# A nanobody against a metallo-hydrolase

An aspartate on a loop, flanked by glycine and tyrosine, marked this site on an MBL fold metallo-hydrolase from a Marinimicrobia bacterium. The structures and outcomes described here came from computation, with no laboratory measurement behind them.

Target: MTPKITPTVDHWLNTGELKVGDFLIQCVETPGHTPGGTCLVINDHVFTGDTIFAGSVGRTDLPGGDWNTLCESLVKAMKEIPGDYILHPGHGLHTTLKNEMLKNPFLIPLLKRVNS

Starting nanobody: QVQLVESGGGLVQAGGSLRLSCAASGRTSSRYAMGWFRQAPGKEREFVAAIYWIGGRTYYADSVKGRFTISRDNAKNTVYLQMNSLKPEDTAVYYCAALRNNLYDIETEENYGYWGQGTQVTVSS

This is the structural model for those sequences.
């Protein structure tokens, strides 16, 4: 049985995290594809929406998109999200940051910024 | 700069409990993993326990599983190590440390970029 998760908006806004039973729910803000881009983290699962895909990243050529902002967000995500957590993109295969840092042509050039 | 300050060490009888604290300062957002290492006299420093800020996943050395619990309080920027059922072999200087970033393996000492000065834990028989 999948647990029902219905967090309140006020609690999220005040703490940035919410515990529901055994689940810890957190947000990592990752603008760039859209100004409001966000990865939702539930324990060791990360729902990345259109920020990171297996082998790709979100497009930034639509209104509200910005490549430099997305790059800042990707560097932040690589620094903050453990590399072995399971990424669930909005489309495509599940992956990990560990795998994407080896193979993703949009992340590889950013690695020098992660280690600085 | 990140500064780490341990507290809570001391002398305790075997079978007893202690709670160590590690307060982090110097950054407004310290969302990297933090952990505890220990060094007994004449031995190499070894991994004890660690916790990620994001997702809260915890890791323990086999020698402390079931007896030690690591936890965190994000509002206080503090990590705790609850040590129960203490044994004389737990006697060591305990060091708090912060991982350089979450790319790095959490059990590997070399991946920790910030270290406290340590707090002595002595477990008498």
């Amino acid at each position: 049985m999948t647990p029902k998760i219905t967090p309140t908006v006020d609690h999220w806004l005040n703490t940035g995290e919410l515990k529901v039973g055994d689940f810890l729910i957190q947000c990592v803000e990752t603008p760039g594809h859209t100004p409001g881009g966000t990865c939702l983290v539930i324990n060791d699962h990360v729902f990345t929406g259109d920020t990171i895909f297996a082998g790709s990243v979100g497009r930034t050529d639509l209104p509200g998109g910005d490549w430099n902002t997305l790059c800042e967000s990707l560097v932040k995500a690589m620094k903050e999200i453990p590399g072995d957590y399971i990424l669930h993109p909005g489309h495509g295969l599940h992956t990990t940051l560990k795998n994407e840092m080896l193979k993703n042509p949009f992340l590889i050039p950013l690695l020098k910024r992660v280690n600085s | 700069q990140v500064q780490l300050v341990e507290s809570g060490g001391g002398l305790v009888q075997a079978g007893g409990s202690l709670r160590l604290s590690c307060a982090a300062s110097g950054r407004t957002s310290s969302r990297y993993a933090m952990g505890w290492f220990r060094q007994a006299p004449g031995k190499e420093r070894e991994f004890v326990a660690a916790i990620y800020w994001i997702g809260g996943r915890t890791y323990y050395a086999d020698s402390v599983k079931g007896r030690f619990t690591i936890s965190r309080d994000n509002a206080k920027n503090t990590v705790y190590l609850q040590m129960n059922s203490l044994k004389p072999e737990d006697t060591a200087v305990y060091y708090c440390a912060a991982l350089r970033n979450n790319l790095y393996d959490i059990e590997t000492e070399e991946n920790y970029g910030y270290w406290g000065q340590g707090t002595q834990v002595t477990v008498s028989s």

Numbering is sequential along each chain. Initially, the nanobody's Arg57 in CDR2 paired with that aspartate, target Asp84, and with target Asp44. Arg31 in CDR1 paired with target Glu80, while CDR3 lay against the target's helices.

## The binder's three loops

I106A + G113D, both in CDR3, was expected to enhance affinity and became the working design. Neither position had a steady target contact before or after. Binder Tyr32 gained packing on target Glu80, but the contacts offered no direct explanation for the improvement.

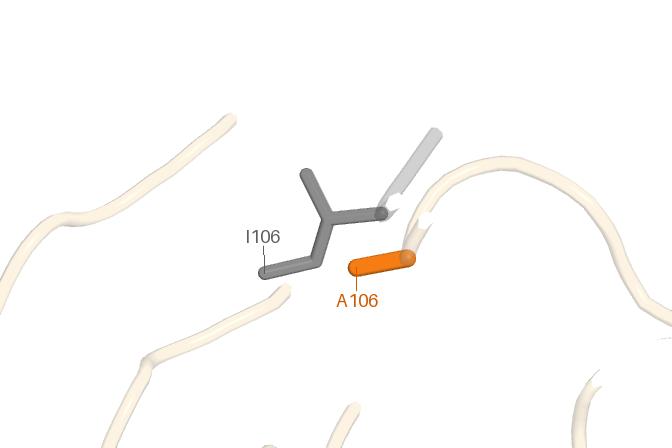
I106A, with no target residue near enough to draw; close-ups show old side chains in gray, new ones in orange and target residues in blue. These views use one predicted model apiece and draw its polar contacts as dashes; the text goes by what most predictions agree on, which may be fewer bonds.

R31K + G55S, in CDR1 and CDR2, was far less likely to bind, by the model. Arg31 had bonded to target Glu80 and the backbone of Cys27, while Gly55's backbone had hydrogen-bonded to target Gln26. The mutant could not be placed reliably. Lysine keeps arginine's charge with fewer hydrogen-bond donors, and serine restricts the backbone more than glycine, so either could have mattered.

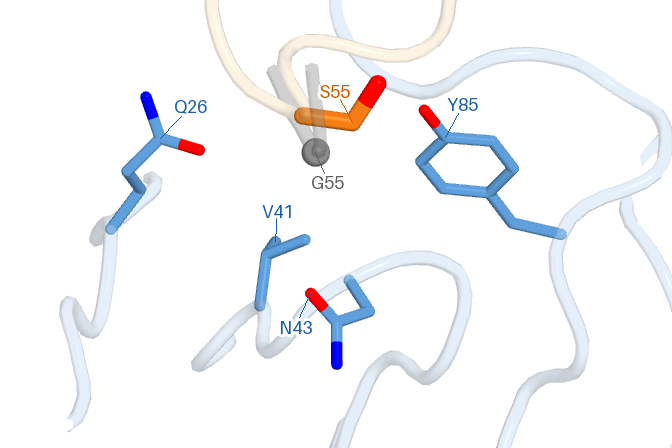
G55S, overlaid on the earlier pose, with target Gln26, Val41, Asn43 and Tyr85.

N101T + Y104R in CDR3 was expected to reduce affinity. Asn101 had packed on target Lys79 and hydrogen-bonded to the backbone of Val114, whereas the shorter threonine only grazed them. Arg104 preserved tyrosine's hydrogen bond to target Asn115, which suggested that the cost lay elsewhere. Binder Tyr32 also lost its packing.

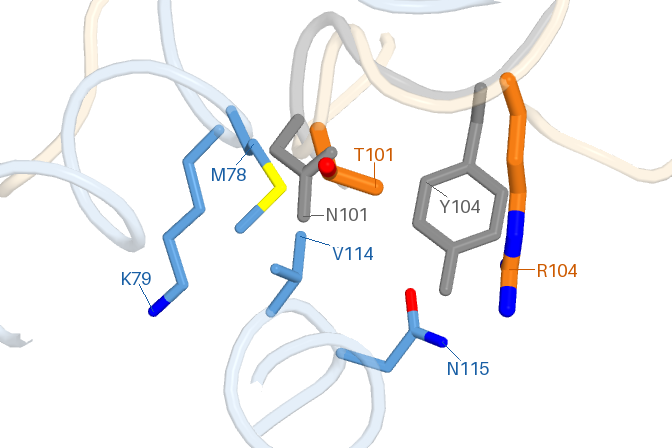
N101T + Y104R with target Met78, Lys79, Val114 and Asn115.

Y32F + Y52R, in CDR1 and CDR2, was far more likely to bind, by the model, and became the working design. Phe32 gave up tyrosine's packing on target Lys79 and Glu80. Arg52 kept tyrosine's packing on target Pro82, added Tyr85 and formed a salt bridge with Asp84. Nearby, binder Arg57 gained a backbone hydrogen bond to target Tyr85, and binder Tyr59 packed on Asp84. A long, positive side chain plausibly suited this acidic loop, although the two mutations were not tested separately.

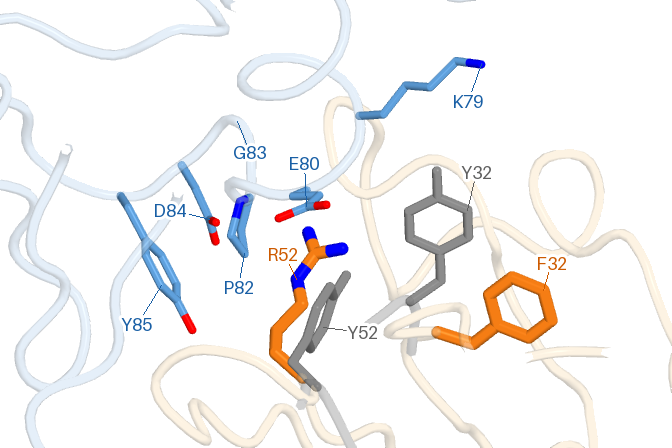
Y32F + Y52R with target Lys79, Glu80, Pro82, Gly83, Asp84 and Tyr85.

## CDR2 against the target's strands

For I54L + G55F, a sharp reduction in affinity was expected. Ile54 had packed on target Gln26, Val41 and Pro82 and made a backbone hydrogen bond to Tyr85. The mutant yielded no trustworthy pose. Leucine retained the hydrophobic character, so the bulky ring replacing Gly55 was the likelier culprit.

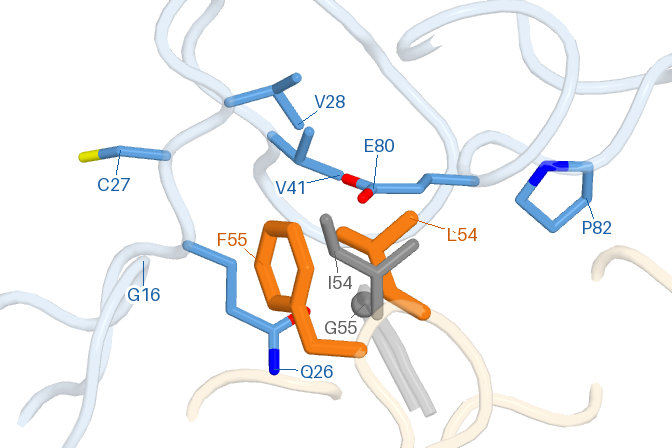
I54L + G55F with target Gly16, Gln26, Cys27, Val28, Val41, Glu80 and Pro82.

I54F + D105P left the predicted affinity about the same, and the working design stood. Phe54 retained the contacts with target Gln26, Val41 and Tyr85, trading Pro82 for Val28 and Glu80. In CDR3, Pro105 lost aspartate's salt bridge to target Lys98. Either both changes were tolerated or their effects cancelled.

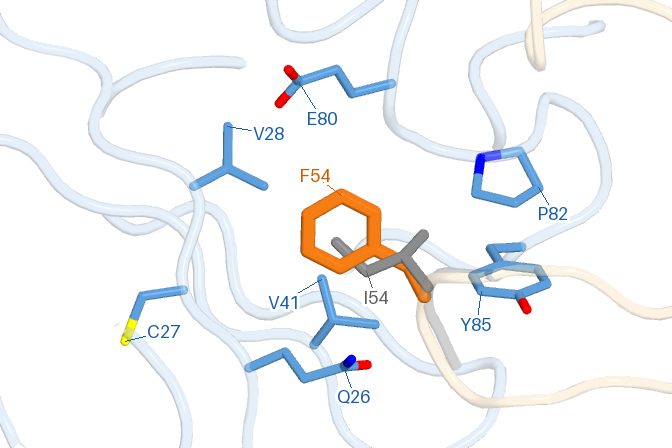
I54F with target Gln26, Cys27, Val28, Val41, Glu80, Pro82 and Tyr85.

By the model, G55K + N101R was much less likely to bind. The nanobody took a different pose, in which Lys55 bonded to target Glu29 and the backbone of Cys27 instead of Gln26. Arg101 lost asparagine's bond to target Val114 and merely brushed Phe23. The new salt bridge apparently could not compensate for leaving the earlier arrangement.

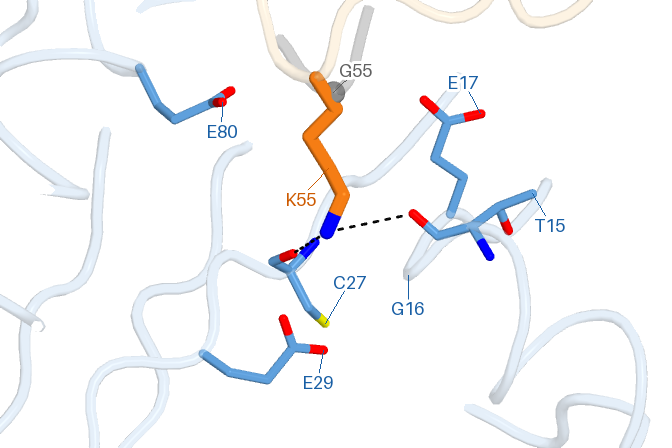
G55K, with the old binder overlaid on the new pose, and target Thr15, Gly16, Glu17, Cys27, Glu29 and Glu80.

## The acidic loop and its neighbors

G56L + Y59N in CDR2 was expected to reduce affinity. Gly56 had hardly met the target, and leucine found packing on target Leu24. Asn59, however, lost tyrosine's packing and hydrogen bond with target Asp84, and binder Arg52 lost its salt bridge there. Disruption around the aspartate probably outweighed the added hydrophobic contact.

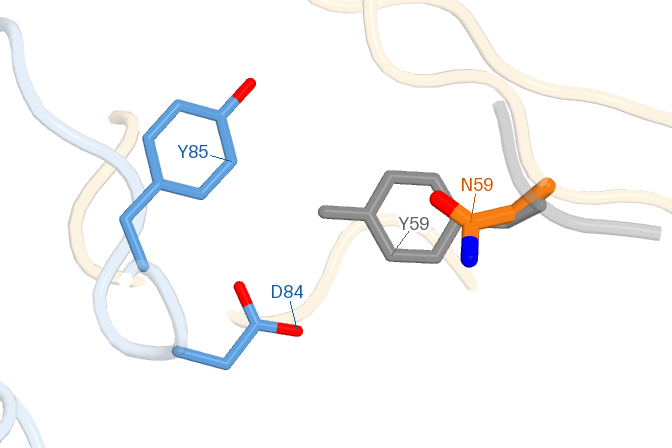
Y59N with target Asp84 and Tyr85.

With G55S + Y104M, binding became far less likely, by the model. No reliable pose emerged. Tyr104 had packed on target Met101 and Asn115 and hydrogen-bonded to the latter, a bond methionine is poorly equipped to make. Serine again replaced Gly55 beside target Gln26, so the blame could not be assigned to one position.

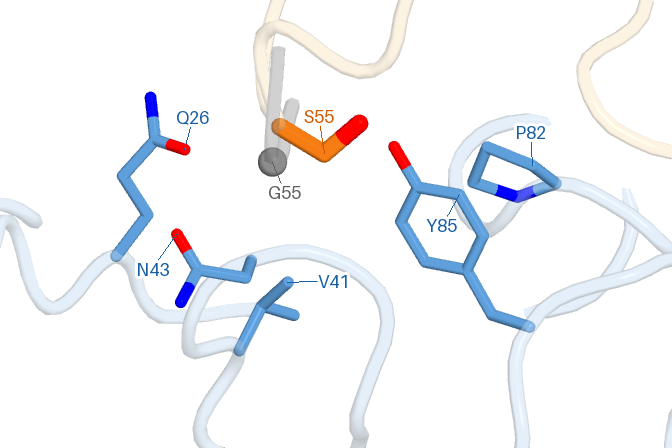
G55S, overlaid on the earlier pose, with target Gln26, Val41, Asn43, Pro82 and Tyr85.

R52L + R57K was expected to reduce affinity greatly. Leu52 kept only the packing on target Pro82. Lys57, though still positive, lost arginine's salt bridges to target Asp44 and Asp84, and the pose shifted. Charge alone seemed insufficient at position 57, where arginine's reach and broad guanidinium group may have mattered.

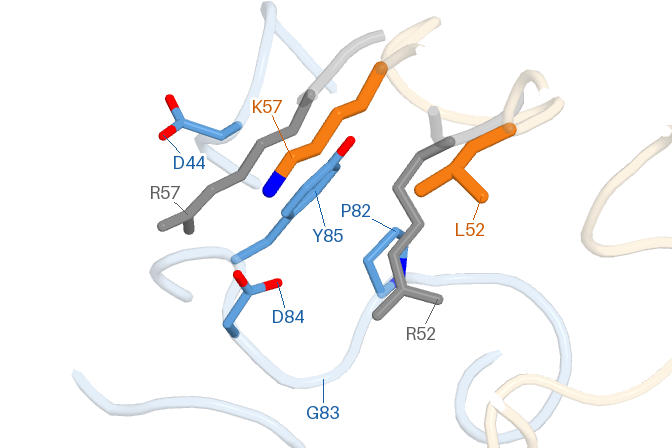
R52L + R57K with target Asp44, Pro82, Gly83, Asp84 and Tyr85.

The CDR3 mutant N102D + Y104A was much less likely to bind, by the model. Asn102 had hydrogen-bonded to the backbone of target Lys79 and Gly83 and packed on Glu80 and Pro82. No dependable pose was found. Aspartate lacks asparagine's side-chain donor and might have been repelled by target Glu80, while alanine removed the ring that had rested on target Met101 and Asn115.

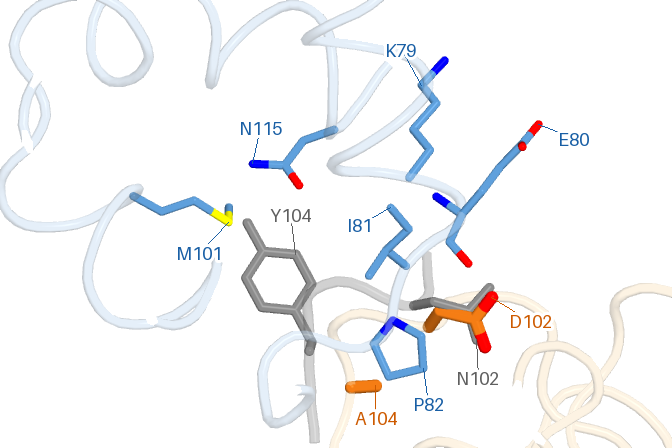
N102D + Y104A with target Lys79, Glu80, Ile81, Pro82, Met101 and Asn115.

A large drop in affinity was expected from G56D + Y59F. Neither new residue touched the target steadily, and binder Arg52 and Arg57 both lost their salt bridges to target Asp84. Phenylalanine lacked the hydroxyl for bonding to that aspartate, and Asp56 may have been unwelcome beside an already acidic surface.

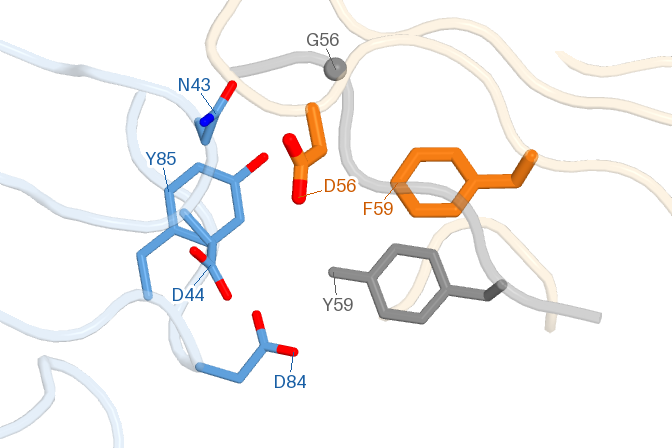
G56D + Y59F with target Asn43, Asp44, Asp84 and Tyr85.

R52F + W53Y made binding far less likely, by the model. Tyr53 gained a backbone hydrogen bond to target Gln26, which tryptophan had only skimmed. Phe52 packed on target Pro82 but lost arginine's contacts with Asp84 and Tyr85. As with leucine, hydrophobic packing seemed a poor substitute for the salt bridge.

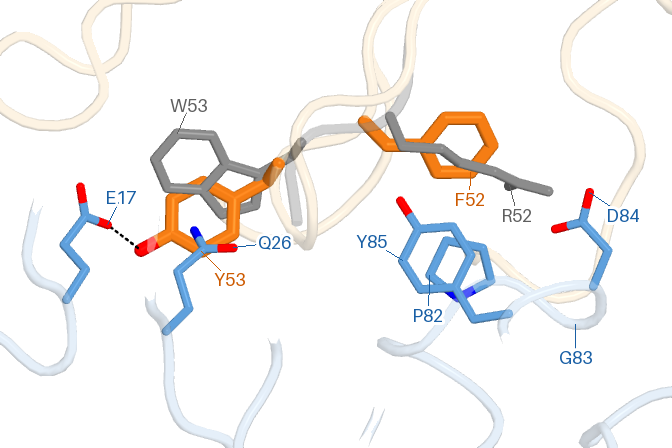
R52F + W53Y with target Glu17, Gln26, Pro82, Gly83, Asp84 and Tyr85.

Y59P + N102T was expected to reduce affinity severely. Thr102 stayed engaged, keeping the backbone bond to target Gly83 and exchanging asparagine's bonds to Lys79 for one to Met78. Pro59 lost tyrosine's hold on target Asp84, and binder Arg52's salt bridge disappeared too. That bridge had broken in every mutant replacing Tyr59, suggesting that the tyrosine helped organize it.

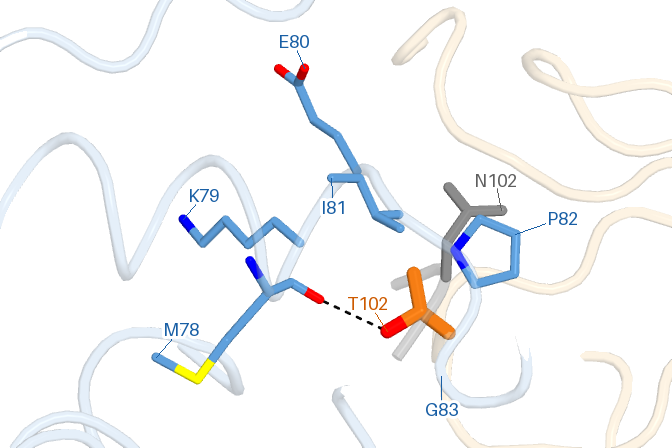
N102T with target Met78, Lys79, Glu80, Ile81, Pro82 and Gly83.

For I54R + G55S, the model made binding much less likely. It could not settle on a pose. Arginine put a charge where isoleucine had packed on target Val41 and Pro82, and serine displaced Gly55. Every mutant lacking that glycine fared far worse, perhaps because it allowed a tight approach to target Gln26, though each carried a second mutation.

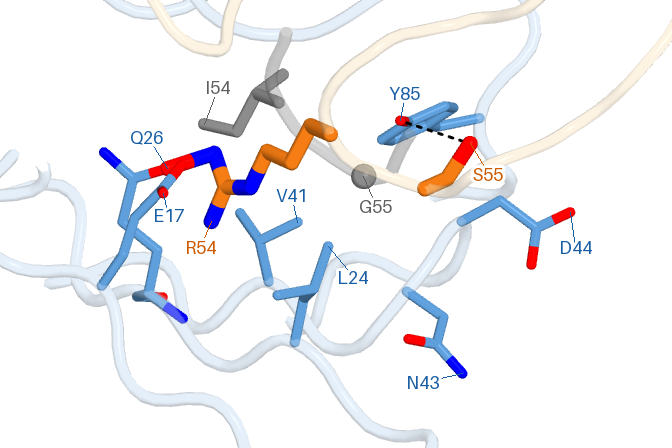
I54R + G55S with target Glu17, Leu24, Gln26, Val41, Asn43, Asp44 and Tyr85.

## The whole interface

The best design carried Y32F + Y52R + I106A + G113D. It had a confidently predicted interface and was far more likely than the starting nanobody to bind, by the model.

Final nanobody: QVQLVESGGGLVQAGGSLRLSCAASGRTSSRFAMGWFRQAPGKEREFVAAIRWIGGRTYYADSVKGRFTISRDNAKNTVYLQMNSLKPEDTAVYYCAALRNNLYDAETEENYDYWGQGTQVTVSS

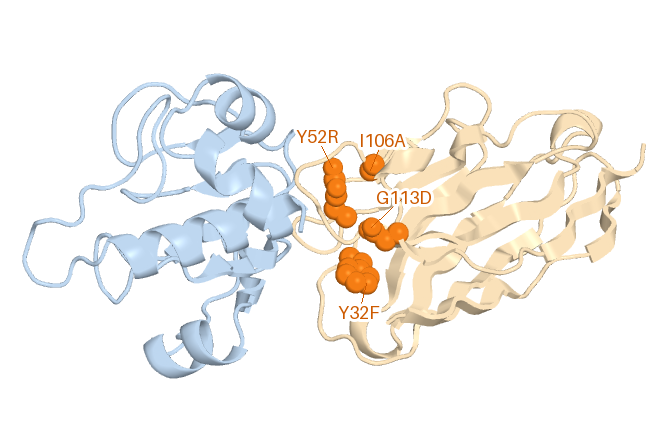
The final complex, with the target pale blue, the binder pale orange and side chains that differ from the start as orange spheres.

The predictions favored surrounding target Asp84 with binder Arg52, Arg57 and Tyr59, with Arg57 also reaching target Asp44. Against the strands, they favored glycine at binder position 55 and a hydrophobic residue at 54, either isoleucine or possibly phenylalanine. Elsewhere, the favored design kept Arg31 against target Glu80, Asn101 and Asn102 bonded to the target's backbone, and Leu103 and Tyr104 packed on its helices.

Because mutations came in pairs, individual preferences remained inferences. With that caution, the predictions argued against any side chain at binder position 55, purely hydrophobic residues at 52, replacing Tyr59, trading the interface arginines for lysine, and placing negative charge beside the target's acidic residues.